The target was the phage tail tube protein from Sphingomonas.

Target sequence: MTILLGNQYLGWIESAVAGTYTALKGQGTLTESRSQAKIDTSDKTSGGYATGAYGAVTLTQSIDIKVNLPDAGYTRLETLALAQTPFNWQVRKNGLAGITPGDAVFQALVYGTITSRTFNKDGTVDAKIELALAAAPTVDTLA

Starting minibinder sequence: SPPSPYGPPYTYDPEKLAAYLAVYAKVREMQANGEQKTEEFDRLNDQMQRMWQEMLREARARAAQ

Every structure and binding outcome described here was predicted by computation, and none was measured.

## Design 1: Y10F

Per the model, binding after Y10F moved neither up nor down relative to the starting binder, which served as the first template. In the binder's N-terminal loop, Y10 rested against target T113 and hydrogen-bonded to target Q84 through its own backbone. Phenylalanine kept both interactions, suggesting that the tyrosine hydroxyl added little. The template was unchanged.

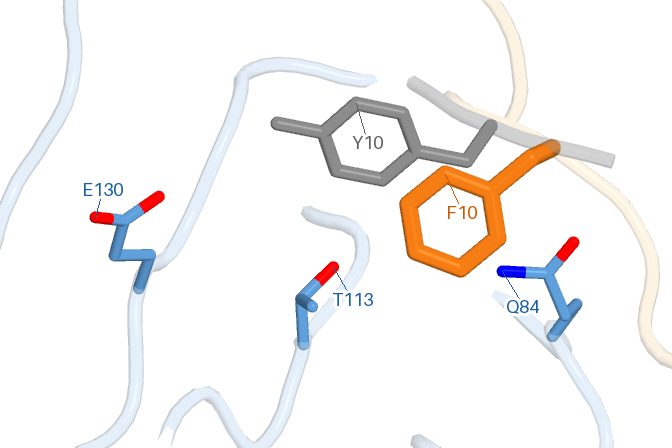
Y10F is shown with the old side chain in gray, the new one in orange, and target Q84, T113 and E130 in blue. Throughout, dashed lines are the polar contacts of just the one model drawn; the description keeps to bonds found in a majority of the models.

## Design 2: P8Y

The binder bearing P8Y underperformed the template in the prediction and was set aside. Binder P8 had lain against target Y111, whereas the tyrosine variant could not be placed reliably. Proline restricts the backbone, so the substitution may have loosened the loop as well as spoiling a compact fit against the target's ring.

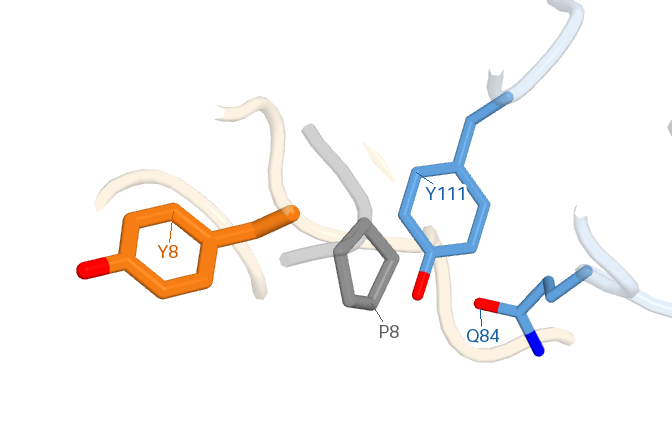
P8Y is shown with target Q84 and Y111.

## Design 3: L56Y

The computed annotation for L56Y was affinity-neutral. Leucine and tyrosine both met target T115 from the binder's second helix. Elsewhere, binder Y12 traded target Q84 for L82, and binder L17 and Y20 gained packing against target L82 and R117, respectively. Binder Y24 lost target R117, and binder V27 lost target F119. These shifts may have offset one another, and the template kept L56.

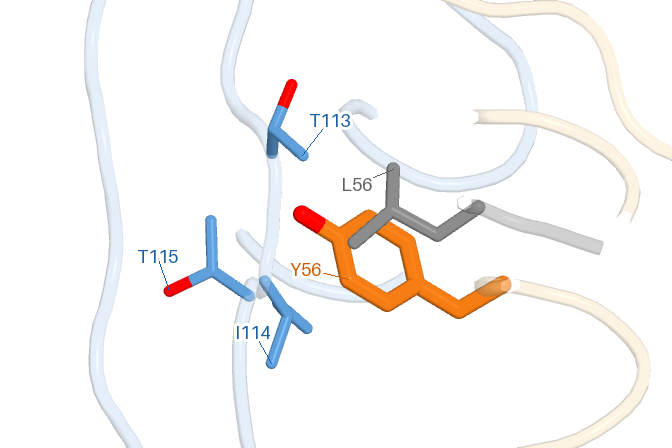
L56Y is shown with target T113, I114 and T115.

## Design 4: R28H+F41L

Next came R28H+F41L, which tended to worsen predicted binding. R28, in the binder's first helix, had formed a salt bridge with target E78, and both it and F41, in the second helix, had pressed against target F119. The variant had no dependable bound arrangement. Histidine is shorter than arginine and mostly uncharged, and leucine lacks an aromatic face, so either substitution could have been responsible. Neither was kept.

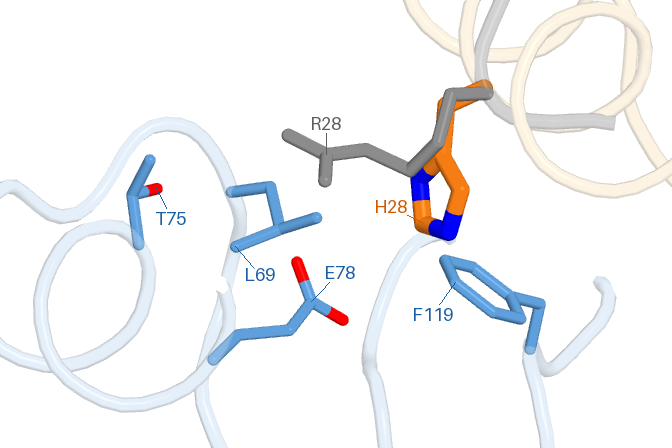
R28H is shown with target L69, T75, E78 and F119, with the variant overlaid on the template's pose.

## Design 5: Y20M+Q31N

The modelled affinity of the Y20M+Q31N variant came out ahead of the template's. Both positions lay in the binder's first helix. Y20 had hydrogen-bonded to target R117, which methionine only grazed. The shorter N31 stayed against target F119 but lacked the hydrogen bond that Q31 had made to the backbone of target G123.

Binder Q49 gained a hydrogen bond to the backbone of target R117, while binder R28 lost its salt bridge with target E78. These contacts did not readily explain the gain, and neither substitution could be credited alone. Both entered the template.

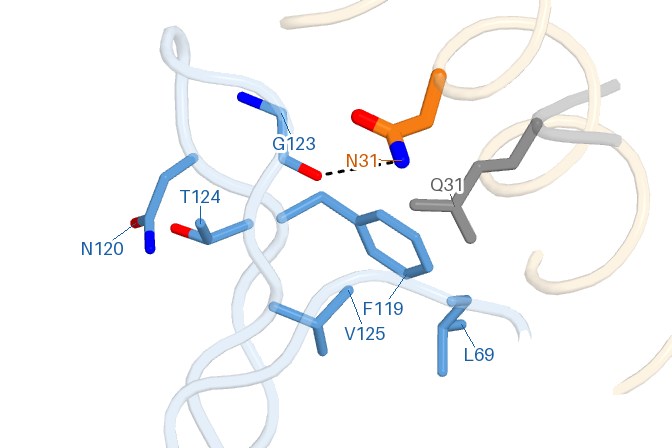
Q31N is shown with target residues including L69, F119, N120 and G123.

## Design 6: F41E

F41E rendered the binder far less potent at binding the target, according to the model. The ring of binder F41 had sat against target F119, and with glutamate no trustworthy complex emerged. A likely reason was that a charged group, costly to remove from water, had replaced a hydrophobic partner for that aromatic side chain. F41 stayed.

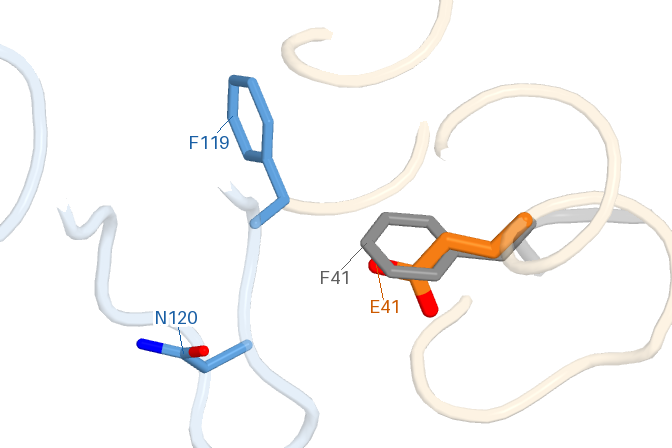
F41E is shown with target F119 and N120, with the variant overlaid on the template's pose.

## Design 7: Y12F

Per the model, binding after Y12F moved downward relative to the template. Y12, in the binder's N-terminal loop, had leaned on target Q84, while phenylalanine only brushed target L82, Q84 and T113. Binder Q49 also lost its hydrogen bond to the backbone of target R117. The hydroxyl may have helped seat the ring beside the polar Q84, although no hydrogen bond from it was seen. Y12 was retained.

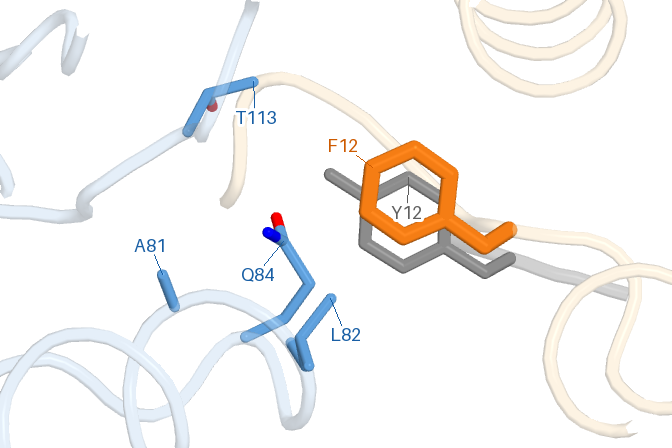
Y12F is shown with target A81, L82, Q84 and T113.

## Design 8: N31H

The binder bearing N31H was predicted to perform like the template. Histidine preserved the contact with target F119 and also reached target G123. Binder M48 and W52 picked up target R117, but binder Y24 and M48 lost target F119, and the backbone of binder Q36 lost its hydrogen bond to target K121. A compact polar ring thus seemed acceptable here without offering a net benefit, and N31 remained.

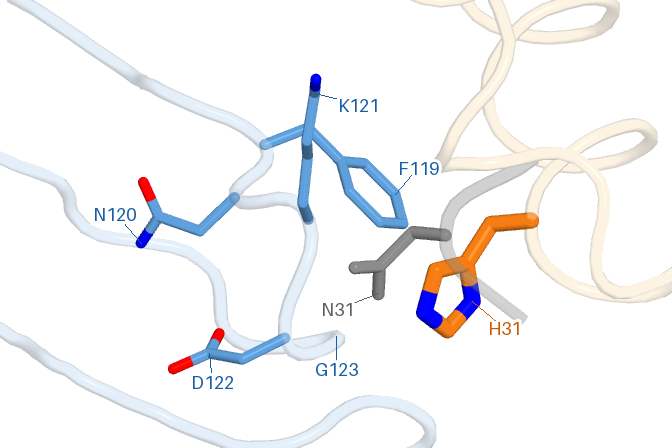
N31H is shown with target F119, N120, K121, D122 and G123.

## Design 9: Q36D

The computed annotation for Q36D was affinity-reducing. From the loop between the binder's helices, Q36 had contacted target K121 and G123 and made a backbone hydrogen bond to K121. An acid might seem suited to a nearby lysine, but the variant's placement was uncertain. Aspartate may have been too short to preserve the packing, or may have altered the loop's shape. It was not adopted.

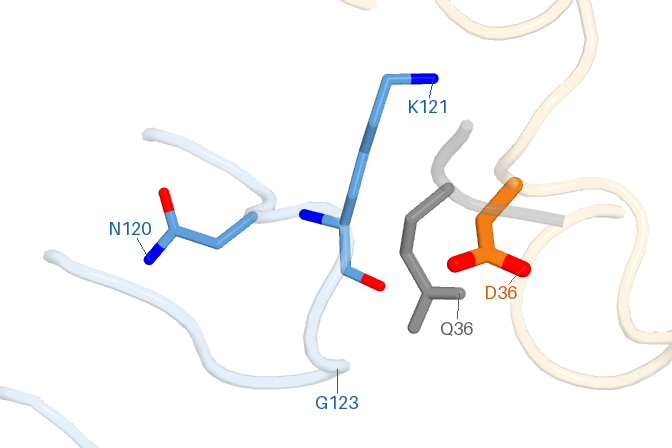
Q36D is shown with target N120, K121 and G123.

## Design 10: M20F

Next came M20F, which improved predicted binding by a large margin. Where binder M20 had scarcely reached target R117, phenylalanine settled against it. A flat, rigid ring can lie along an arginine's aliphatic stem or guanidinium group, which plausibly accounted for the gain. Binder Q49 lost its hydrogen bond to the backbone of R117, so that bond appeared dispensable. F20 joined N31 in the template.

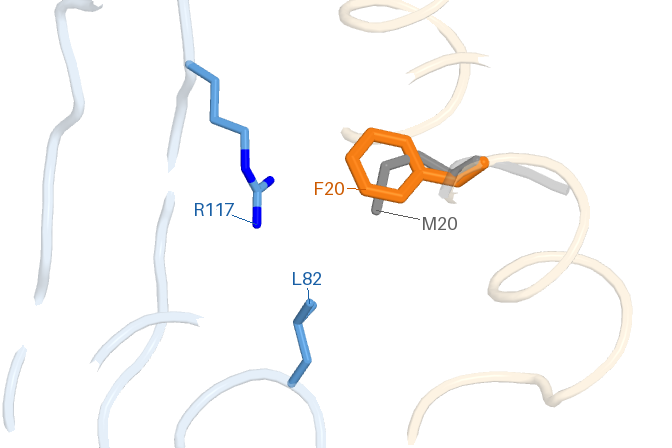
M20F is shown with target L82 and R117.

## Design 11: V27L

The predicted affinity of the V27L variant, set against the template, came out even. Valine and leucine both contacted target F119 from the binder's first helix, and no other contacts changed. The position apparently had room for a larger aliphatic side chain, but with no clear advantage in this sequence, the template was left as it was.

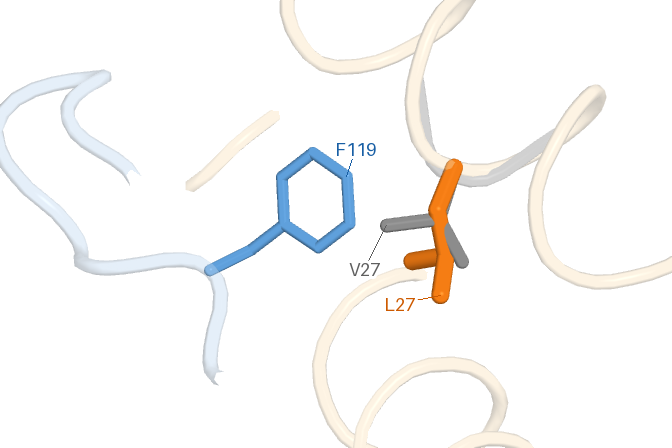
V27L is shown with target F119.

## Design 12: N31M

N31M rendered the binder far less potent in predicted binding. In the current template, binder N31 lay against target F119 and G123 and now also hydrogen-bonded to the G123 backbone. Methionine touched the same residues but lost that bond. Binder F20 also came away from target R117, and binder Q36 from target G123. Since histidine had been tolerated, the site probably favored a polar side chain beside the target's backbone. N31 was kept.

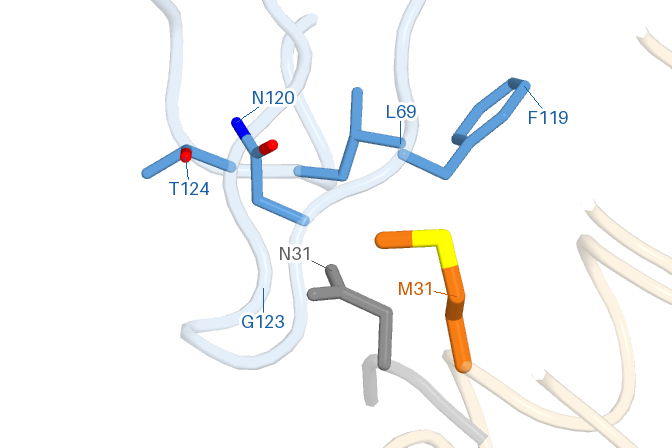
N31M is shown with target L69, F119, N120, G123 and T124.

## Design 13: Y12T

Per the model, binding after Y12T moved sharply downward from the template's level. Binder Y12 had rested on target Q84, and the threonine variant yielded no well-defined binding mode. Threonine has a hydroxyl too, but its short, branched side chain probably could not fill the space that the ring had occupied. The template retained tyrosine.

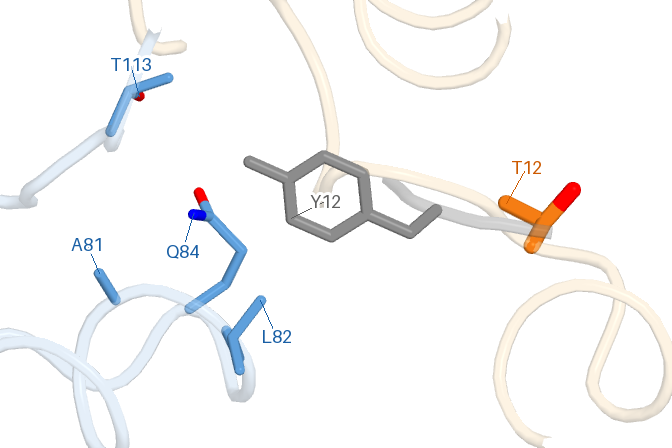
Y12T is shown with target A81, L82, Q84 and T113, with the variant overlaid on the template's pose.

## Design 14: M55I

The binder bearing M55I outperformed the template in the prediction. Neither methionine nor isoleucine at this second-helix position made persistent contact with the target. Binder Y10 did regain the backbone hydrogen bond to target Q84 seen in the starting complex. Isoleucine may have adjusted the binder's internal packing and thereby its loop, but the contacts did not establish a mechanism. I55 was carried forward.

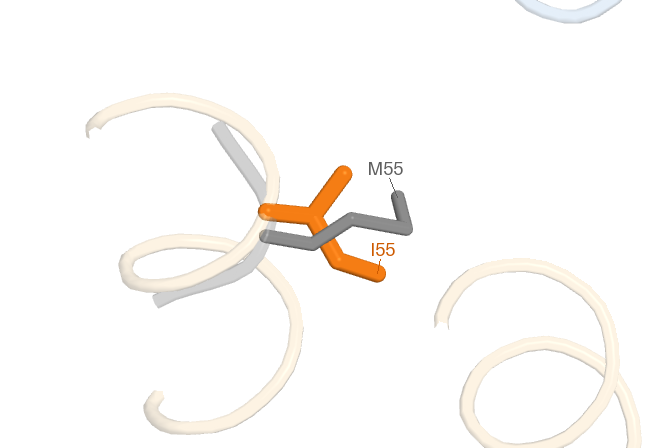
M55I is shown with no target residue near enough to be drawn.

## Design 15: Y12Q

The computed annotation for Y12Q was affinity-reducing. In this template binder Y12 lay against both L82 and Q84 of the target, whereas glutamine made only glancing contact with those residues and target A81. Binder Q49 also lost contact with target T118. Together with the phenylalanine and threonine results, this suggested that neither a ring nor a polar group sufficed alone. Y12 stayed.

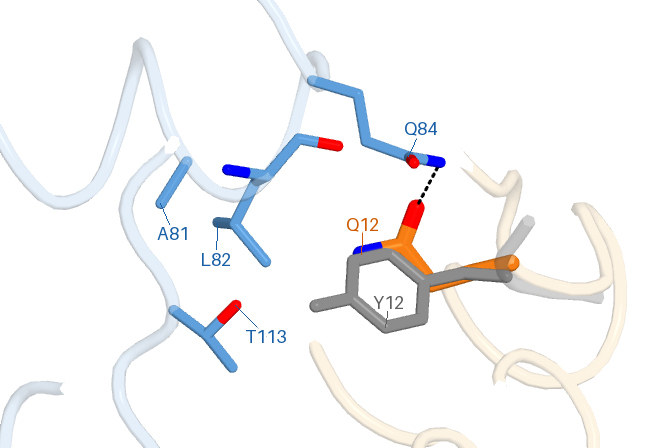
Y12Q is shown with target A81, L82, Q84 and T113.

## Design 16: V27L

V27L came up again, now on the template carrying I55, and tended to improve predicted binding. As before, leucine took over valine's contact with target F119 and added no new partner, so the contacts did not explain the different outcome. Only M55I separated the two backgrounds. It may have let the larger side chain fit better, although variation between predictions could also have contributed. L27 entered the template.

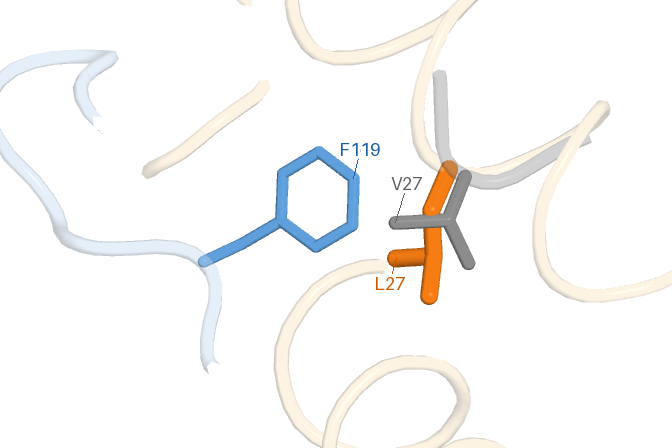
V27L is shown beside target F119.

## Design 17: Y10F

The modelled affinity of the Y10F variant, set against the updated template, came out even. Phenylalanine again preserved both the backbone hydrogen bond to target Q84 and the contact with target T113. The hydroxyl thus appeared unnecessary in both backgrounds, unlike that of binder Y12 nearby. The template kept Y10.

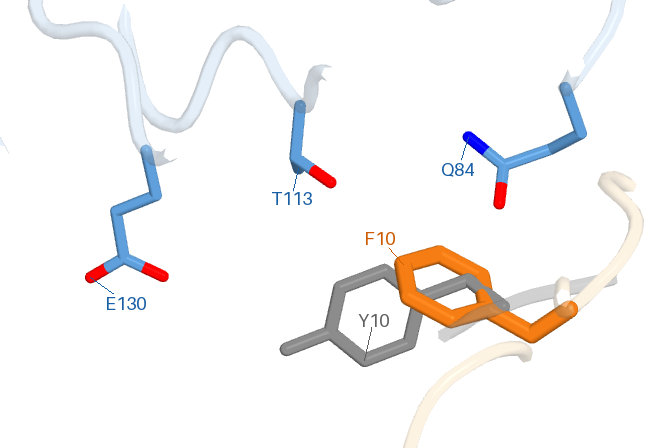
Y10F is shown with target Q84, T113 and E130.

## The best design and what the predictions favored

The best design overall was design 16, which differed from the start by Y20F+V27L+Q31N+M55I and ranked far above it in predicted binding, with a confidently modelled interface.

Final sequence: SPPSPYGPPYTYDPEKLAAFLAVYAKLREMNANGEQKTEEFDRLNDQMQRMWQEILREARARAAQ

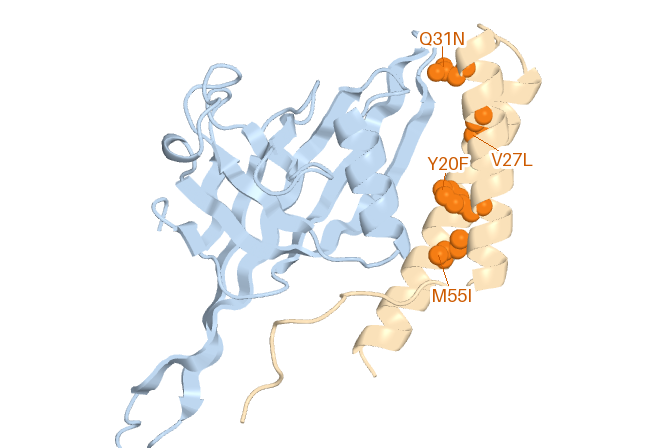
The whole final complex is shown with the target in pale blue, the binder in pale orange, and the side chains that differ from the start as orange spheres.

The predictions favored a binder that surrounded target F119 and covered target R117. Binder Y24, L27, R28, N31, F41, N45 and M48 gathered around F119, while binder F20, Y24 and M48 met R117. Phenylalanine was much preferred to methionine at position 20, and position 31 suited a polar side chain such as asparagine or histidine. Isoleucine at position 55 seemed to help indirectly, and leucine at position 27 helped only in its presence.

Along the binder's N-terminal loop, the predictions favored proline at position 8 against target Y111 and tyrosine at position 12 against target Q84. Between the helices, they preferred glutamine to aspartate at position 36, beside target K121. Position 10 accepted tyrosine or phenylalanine, and position 56 leucine or tyrosine. Other contacts appeared in both the starting and final complexes but were never tested by substitution, including binder Y6 with target L133 to A136, binder Y24 with target E78, binder D42 with target K121, and binder W52 with target L82 and I114.

The choices most clearly to avoid, by these predictions, were an acid in place of binder F41, methionine at position 31 and threonine at position 12. Smaller but plain predicted losses argued against P8Y, Y12F, Y12Q, Q36D and the pair R28H+F41L.